# A nanobody against a putative restriction endonuclease domain

The starting design was a nanobody (VHH) modelled against a putative restriction endonuclease domain-containing protein from Eubacteriales. It sat on a patch made mostly of loops, with CDR3 providing much of the contact.

Target sequence: MAAPPNRGHQRIVGELYTIINNYIKKKNGRCEVDIAPFAVFLNEDDNNYVEPDISVICDEDKLNDRGCSGAPDWIIEVVSPSSRRMDYIIKLFKYRTAGVREYWIVDPEKNRITVYDFDEENGGEYSFDDVISCGIYEDLMIDFKDLQIK

Starting nanobody: EVQLVESGGGLVQPGGSLRLSCAASGYKFSRKGMSWVRQAPGKGLEWIGRIWSEGGTDYNPSLESLVTISRDNSKNTLYLQMNSLRAEDTATYYCARESGPYKSPSIFQLGYWGQGTTVTVSS

Computed backbone of the complex, before any changes:
């Protein structure tokens, strides 16, 4: 029913997954990385879920055959034109209130990565020319120049 | 700014007990894993154990029977309880913050360290 995401969106999701998952495996990290379609039930209501592009979950007790019950530690959404208002406004509120620790909005059209660090109540605006670290794994550095799509 | 300040060190007789504290500030303490590390005079760093934000603990097997790590998130304080102390437990004791959720303990994954508190076990 829904149209598939465009090629650029899918390549960025795949590259980010690869970078994060390779880091976790190399460093023997505890967290699991999952990509959409993957159900995340942000509250106790089984009828209300989201499917983030990328979810990093470090509490294995939240993981089950249906997906993730509760807030992931880190969510990344890669923006498409049709999803922009949802990602910047509606999902920001949902993720903050559900207890997500870190939320990244990756917007290739605007050459922008918006980072919300809910634990420290700070964040930043970056471009695809930047190297960005997350608060979940403080030594994980993601070089966004490697993610530019030609 | 992240600050970690240890206290509770001092002189204790062999067979005694001591509880060390680590006061944390400058970050959400309840969200981060924490470790204790010690360094005996003239020796290298020895990892003692850690406690995750969710309360799970891991211990150095050689010290597991002698120590207990706990945390009080409402007071931003980490604790190390040590019992049946021996002369070889004489060391400077440090608290440190984990830089991420890693399965295997490593002192190289500790991003912020306190200044240490000295424990001397002596008659």
């Amino acid at each position: 029913m829904a149209a598939p995401p465009n090629r650029g969106h899918q390549r960025i999701v795949g590259e980010l997954y690869t970078i994060i998952n390779n880091y976790i495996k190399k460093k023997n990290g505890r967290c699991e990385v999952d990509i959409a379609p993957f159900a995340v039930f942000l509250n106790e209501d089984d009828n209300n879920y989201v499917e983030p592009d990328i979810s990093v979950i470090c509490d294995e007790d939240k993981l089950n055959d249906r997906g993730c019950s509760g807030a992931p530690d880190w969510i990344i959404e890669v923006v498409s034109p049709s999803s922009r208002r949802m990602d910047y406004i509606i999902k920001l509120f949902k993720y903050r209130t559900a207890g997500v620790r870190e939320y990244w909005i990756v917007d290739p059209e605007k050459n922008r990565i918006t980072v919300y660090d809910f634990d420290e109540e700070n964040g930043g605006e970056y471009s695809f020319d930047d190297v960005i670290s997350c608060g979940i794994y403080e030594d994980l550095m993601i070089d966004f120049k490697d993610l530019q799509i030609k | 700014e992240v600050q970690l300040v240890e206290s509770g060190g001092g002189l204790v007789q062999p067979g005694g007990s001591l509880r060390l504290s680590c006061a944390a500030s400058g970050y959400k303490f309840s969200r981060k894993g924490m470790s204790w590390v010690r360094q005996a005079p003239g020796k290298g760093l020895e990892w003692i154990g850690r406690i995750w934000s969710e309360g799970g603990t891991d211990y150095n097997p050689s010290l597991e029977s002698l120590v207990t790590i706990s945390r009080d998130n409402s007071k931003n304080t980490l604790y190390l309880q040590m019992n049946s102390l021996r002369a070889e437990d004489t060391a400077t004791y440090y608290c440190a913050r984990e830089s991420g959720p890693y399965k295997s303990p490593s002192i190289f994954q500790l991003g912020y360290w306190g200044q240490g508190t000295t424990v001397t076990v002596s008659s």

Residues are numbered sequentially along each chain, without an antibody scheme. In CDR3, Pro101 nestled among target Arg30, Cys31, Cys58, Ile136 and Tyr137, and the following residues lay along target Tyr23 and Lys27 to Arg30. Binder Lys32 and Arg97 formed salt bridges with target Glu138. CDR1 also reached target Asp119, while CDR2 rested on target Arg30.

All structures and outcomes here came from comparing computer-predicted interfaces, and none was measured. Each variant was built on the best design so far, the incumbent, and judged against it.

## CDR3 and the target's Tyr23 to Asn28 stretch

The first swap was Ser104 to Asp, at a serine that hydrogen-bonded to target Asn28. Predicted affinity was far lower than for the start. The variant could not be placed reliably, so it is only an inference that a larger, charged group suited this spot poorly.

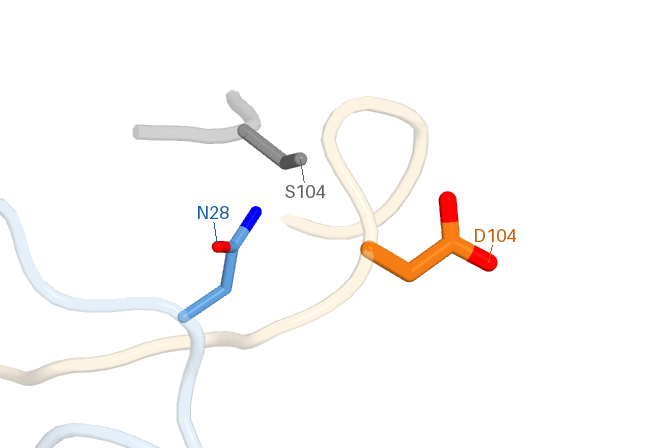
Ser104 to Asp overlaid on the incumbent's pose near target Asn28, with the old side chain gray, the new one orange and target residues blue. Dashes in these pictures mark polar contacts in a single prediction; the description keeps to bonds found in a majority of the models.

Another variant combined Ser104 to Gly with Tyr27 to Leu, removing the same serine and a CDR1 ring that grazed target Glu120. It came out far behind in the prediction, with no dependable pose. Losing the serine hydroxyl would fit both results at position 104, but the leucine may also have contributed.

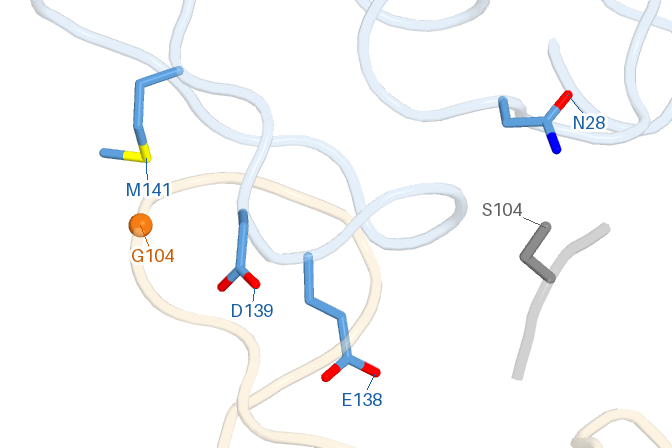
Ser104 to Gly overlaid on the incumbent's pose, with target Asn28, Glu138, Asp139 and Met141.

Tyr102 to Met replaced a side chain that hydrogen-bonded to target Tyr23 and lay against it, Lys27 and Tyr137. The modelled interaction got much weaker, and its geometry was uncertain. Flexible methionine probably could not stand in for a flat ring tipped with a hydroxyl.

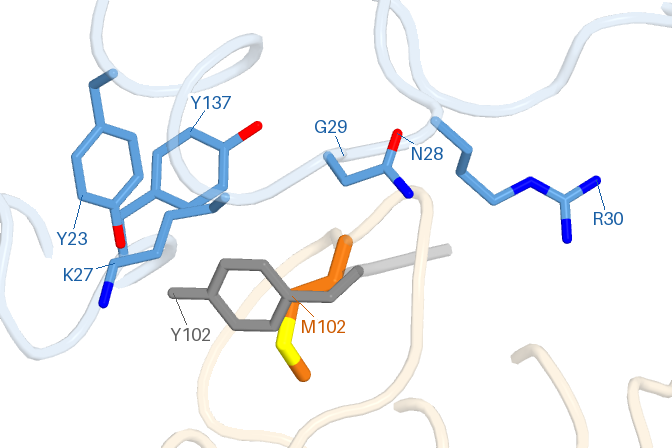
Tyr102 to Met among target Tyr23, Lys27, Asn28 and Tyr137.

## The target's acidic Glu138 and Asp119

Arg97 to Met changed the CDR3 partner in a salt bridge with target Glu138. This variant was predicted to bind worse. Methionine made no lasting contact, and binder Ser99 lost its packing against Glu138, although binder Arg31 gained some against target Arg101. The missing charge pair was the likely cause.

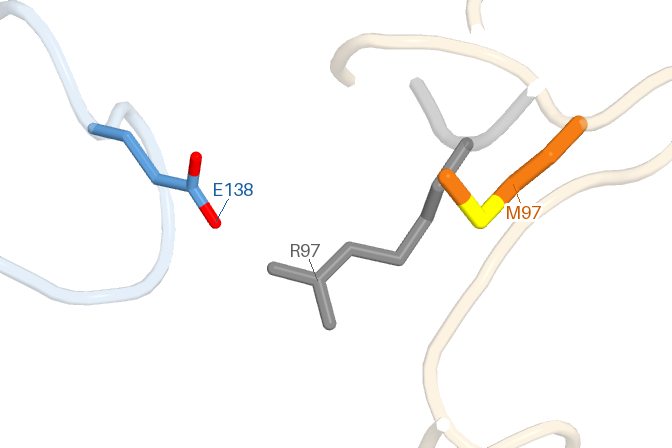
Arg97 to Met beside target Glu138.

In CDR1, Arg31 to Tyr replaced a residue that formed a salt bridge with target Asp119 but also sat near the positive charge of target Arg101. Predicted affinity was essentially unchanged, and the start remained the incumbent. Tyrosine kept a backbone hydrogen bond to Arg101 and leaned on both target residues, while binder Lys32 gained a salt bridge with Asp119. These gains may have balanced the loss.

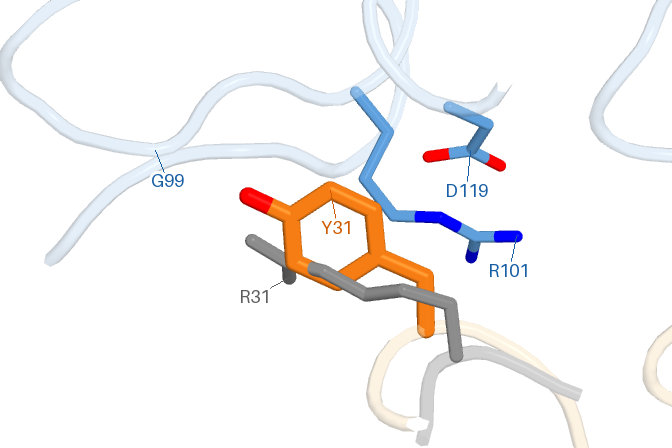
Arg31 to Tyr with target Gly99, Arg101 and Asp119.

## CDR3 between target Arg30 and Asp139

Pro101 to Thr altered the residue lodged among target Arg30, Cys31, Cys58, Ile136 and Tyr137, with backbone hydrogen bonds to Arg30 and Tyr137. It scored far below the incumbent and yielded no trustworthy pose. Proline's ring restrains the backbone, and threonine may have failed to hold the loop in shape.

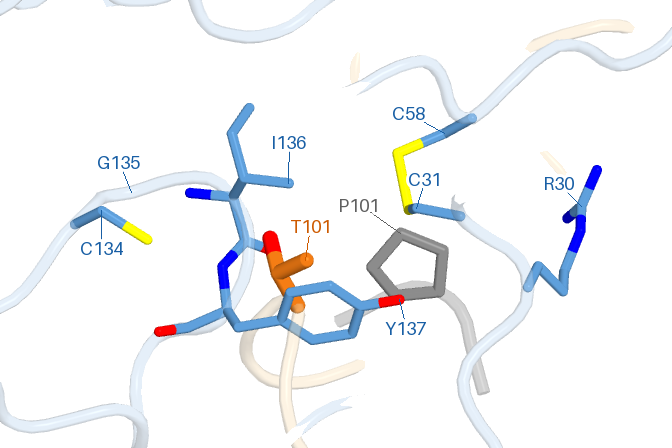
Pro101 to Thr overlaid on the incumbent's pose, among target Arg30, Cys31, Cys58, Ile136 and Tyr137.

Ser99 to Leu enlarged a residue that touched target Glu138 and shared a backbone hydrogen bond with it. Predicted affinity was higher, and this variant became the incumbent. Leucine kept both contacts and reached target Asp139, which also gained a hydrogen bond from binder Tyr102. The longer side chain plausibly covered more surface without disturbing the backbone pairing.

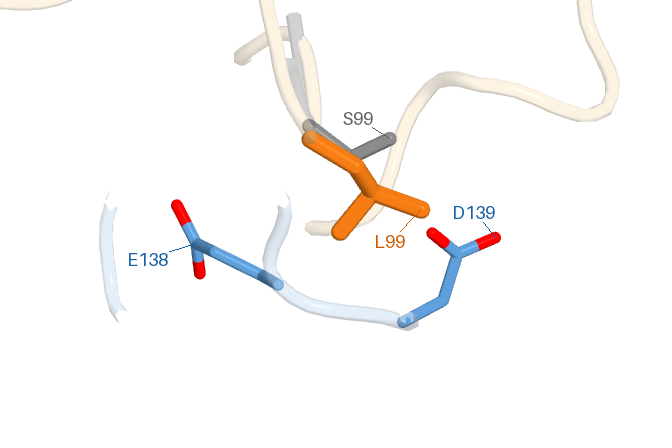
Ser99 to Leu beside target Glu138 and Asp139.

With Leu99 in place, Pro101 to Tyr was paired with Ser104 to Asp, changing both the proline beside the target's cysteines and the serine bonded to target Asn28. The pair was predicted to bind much worse. No reliable arrangement emerged, and this variant alone could not separate the two effects.

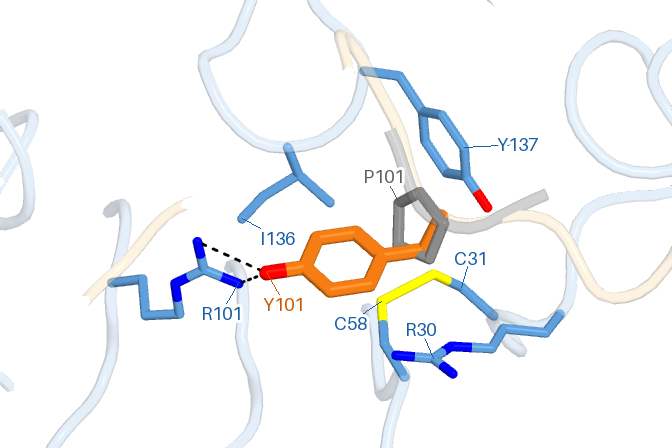
Pro101 to Tyr in the paired variant, with target Arg30, Cys31, Cys58, Arg101, Ile136 and Tyr137.

Pro101 to Tyr was then made alone, in the same cluster of target residues. It came out far behind in the prediction. Tyrosine retained proline's contacts and added a hydrogen bond to target Arg101. Binder Lys28 gained contact with target Glu121, while Leu99 lost its contact with target Asp139. These changes hardly explain so large a drop, though losing proline's rigidity would fit both threonine and tyrosine.

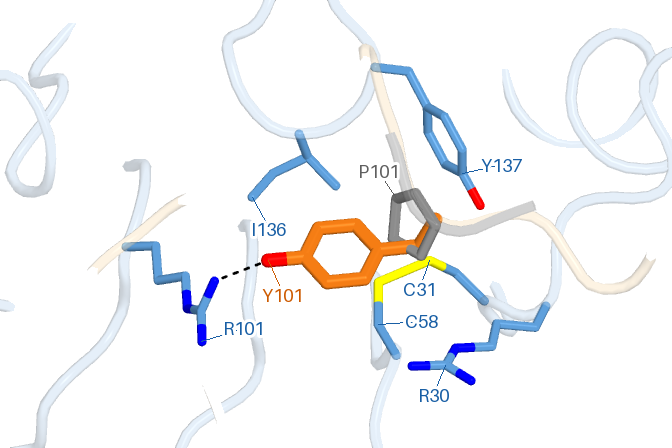
Pro101 to Tyr alone, with target Arg30, Cys31, Cys58, Arg101, Ile136 and Tyr137.

Lys103 to Tyr replaced a residue that ran along target Asn28, Gly29 and Arg30, bonding backbone to backbone with Asn28. The modelled interaction got far weaker. The placement was too uncertain to interpret, but a stiff ring may have been unable to follow this loop as lysine did.

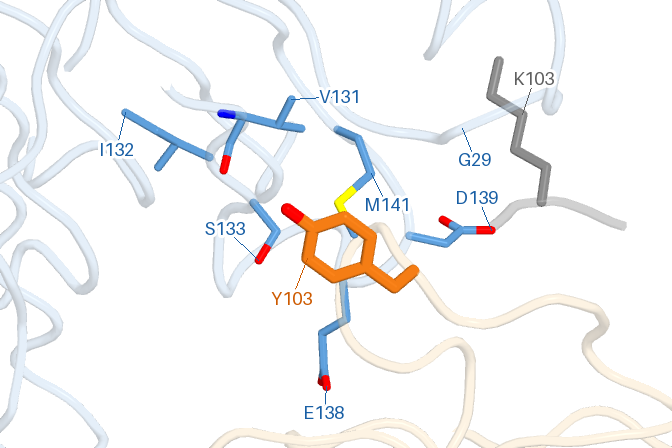
Lys103 to Tyr overlaid on the incumbent's pose, with target residues including Gly29, Glu138 and Asp139.

Gly100 to Tyr added a side chain where the binder only brushed target Ile136 and Tyr137. The variant scored far below the Leu99 incumbent and had no credible pose. The loop probably needed glycine's small size or its unusual backbone freedom.

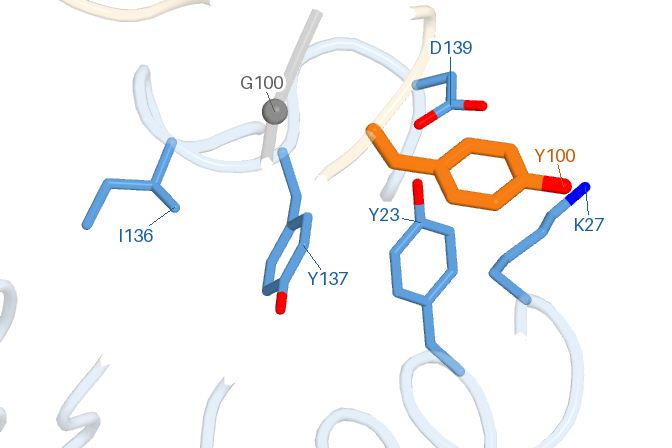
Gly100 to Tyr among target Tyr23, Lys27, Ile136, Tyr137 and Asp139.

## The flanks at target Glu120, Arg30 and Lys27

Lys28 to Thr shortened a CDR1 residue that rested on target Asp119 and made a backbone hydrogen bond to target Glu120. This variant came out ahead in the prediction, and Thr28 was carried forward with Leu99. Threonine kept that bond and added hydrogen bonds to Glu120 and the backbone of Asp119. A short hydroxyl apparently suited this acidic turn better than a lysine that formed no salt bridge there.

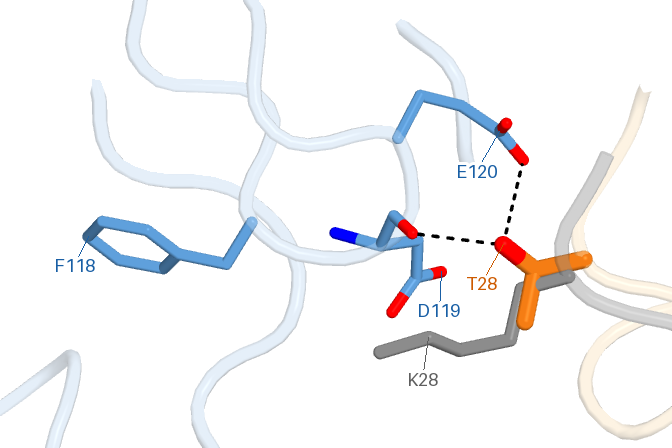
Lys28 to Thr beside target Phe118, Asp119 and Glu120.

In CDR2, Trp52 to Phe trimmed the ring lying against target Arg30. The variant scored about level with the incumbent, so tryptophan stayed. Phenylalanine made the same contact, suggesting that either aromatic face could support the arginine.

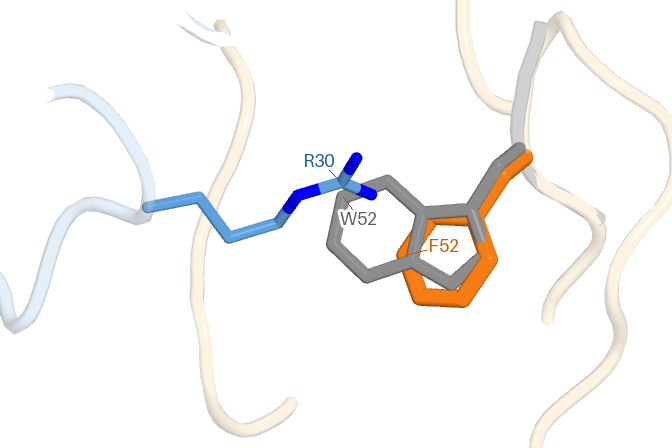
Trp52 to Phe beside target Arg30.

Phe108 to Gly and Gln109 to Asn were made together in CDR3. The phenylalanine had no consistent target contact, while the glutamine hydrogen-bonded to the backbone of target Lys27. The modelled interaction got stronger, and both swaps joined the incumbent. Asn109 hydrogen-bonded to Lys27, and Gly108 lightly touched it. Less bulk or a better-placed amide may have helped, but neither swap was tested alone.

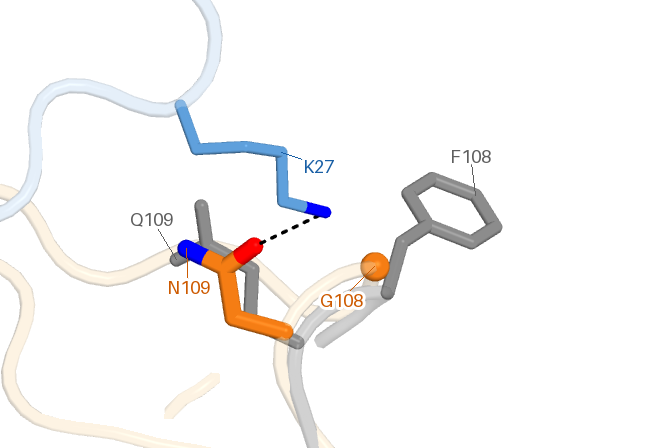
Phe108 to Gly and Gln109 to Asn near target Lys27.

Trp52 to Phe was repeated on this incumbent, again at the contact with target Arg30. Predicted affinity stayed about the same, and the swap was not kept. Phenylalanine still lay against the arginine, while binder Tyr102 lost its hydrogen bond to target Asp139 at no evident cost.

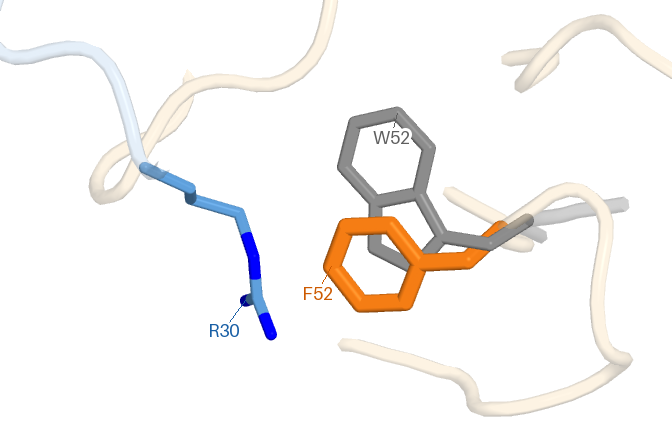
Trp52 to Phe with target Arg30.

## The whole interface

The best design overall carried Lys28 to Thr, Ser99 to Leu, Phe108 to Gly and Gln109 to Asn. It was predicted to bind far better than the start, with a confidently modelled interface.

Final nanobody: EVQLVESGGGLVQPGGSLRLSCAASGYTFSRKGMSWVRQAPGKGLEWIGRIWSEGGTDYNPSLESLVTISRDNSKNTLYLQMNSLRAEDTATYYCARELGPYKSPSIGNLGYWGQGTTVTVSS

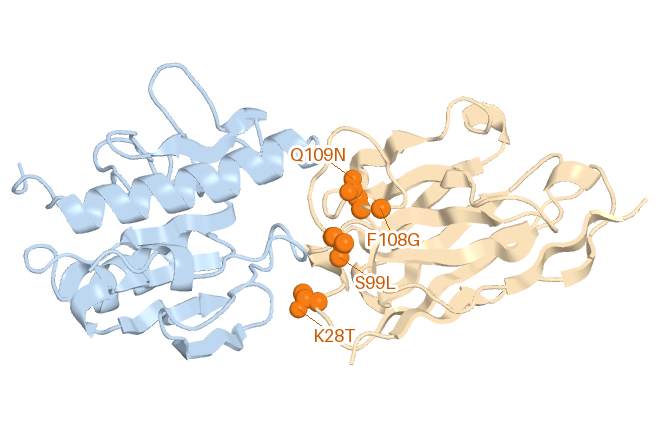
The final complex, with the target pale blue, the binder pale orange and side chains that differ from the start as orange spheres.

Against this target, the predictions favored keeping the binder's Gly100, Pro101, Tyr102, Lys103 and Ser104. This stretch supplied a tiny residue, a rigid ring beside the target's cysteines, an aromatic hydroxyl for target Tyr23, a flexible chain along the target loop and a small hydroxyl for target Asn28. Every variant that altered it fell far behind, including those with tyrosine at 100, 101 or 103, or aspartate at 104.

Around that core, the predictions favored a positive charge at binder position 97 for target Glu138, leucine at 99 to reach target Asp139, and threonine at 28 for target Asp119 and Glu120. Binder Gly108 and Asn109 were preferred as a pair near target Lys27. Binder position 31 accepted arginine or tyrosine, and 52 accepted tryptophan or phenylalanine. The changes to avoid were removing the charge at 97 and reshaping the center of CDR3.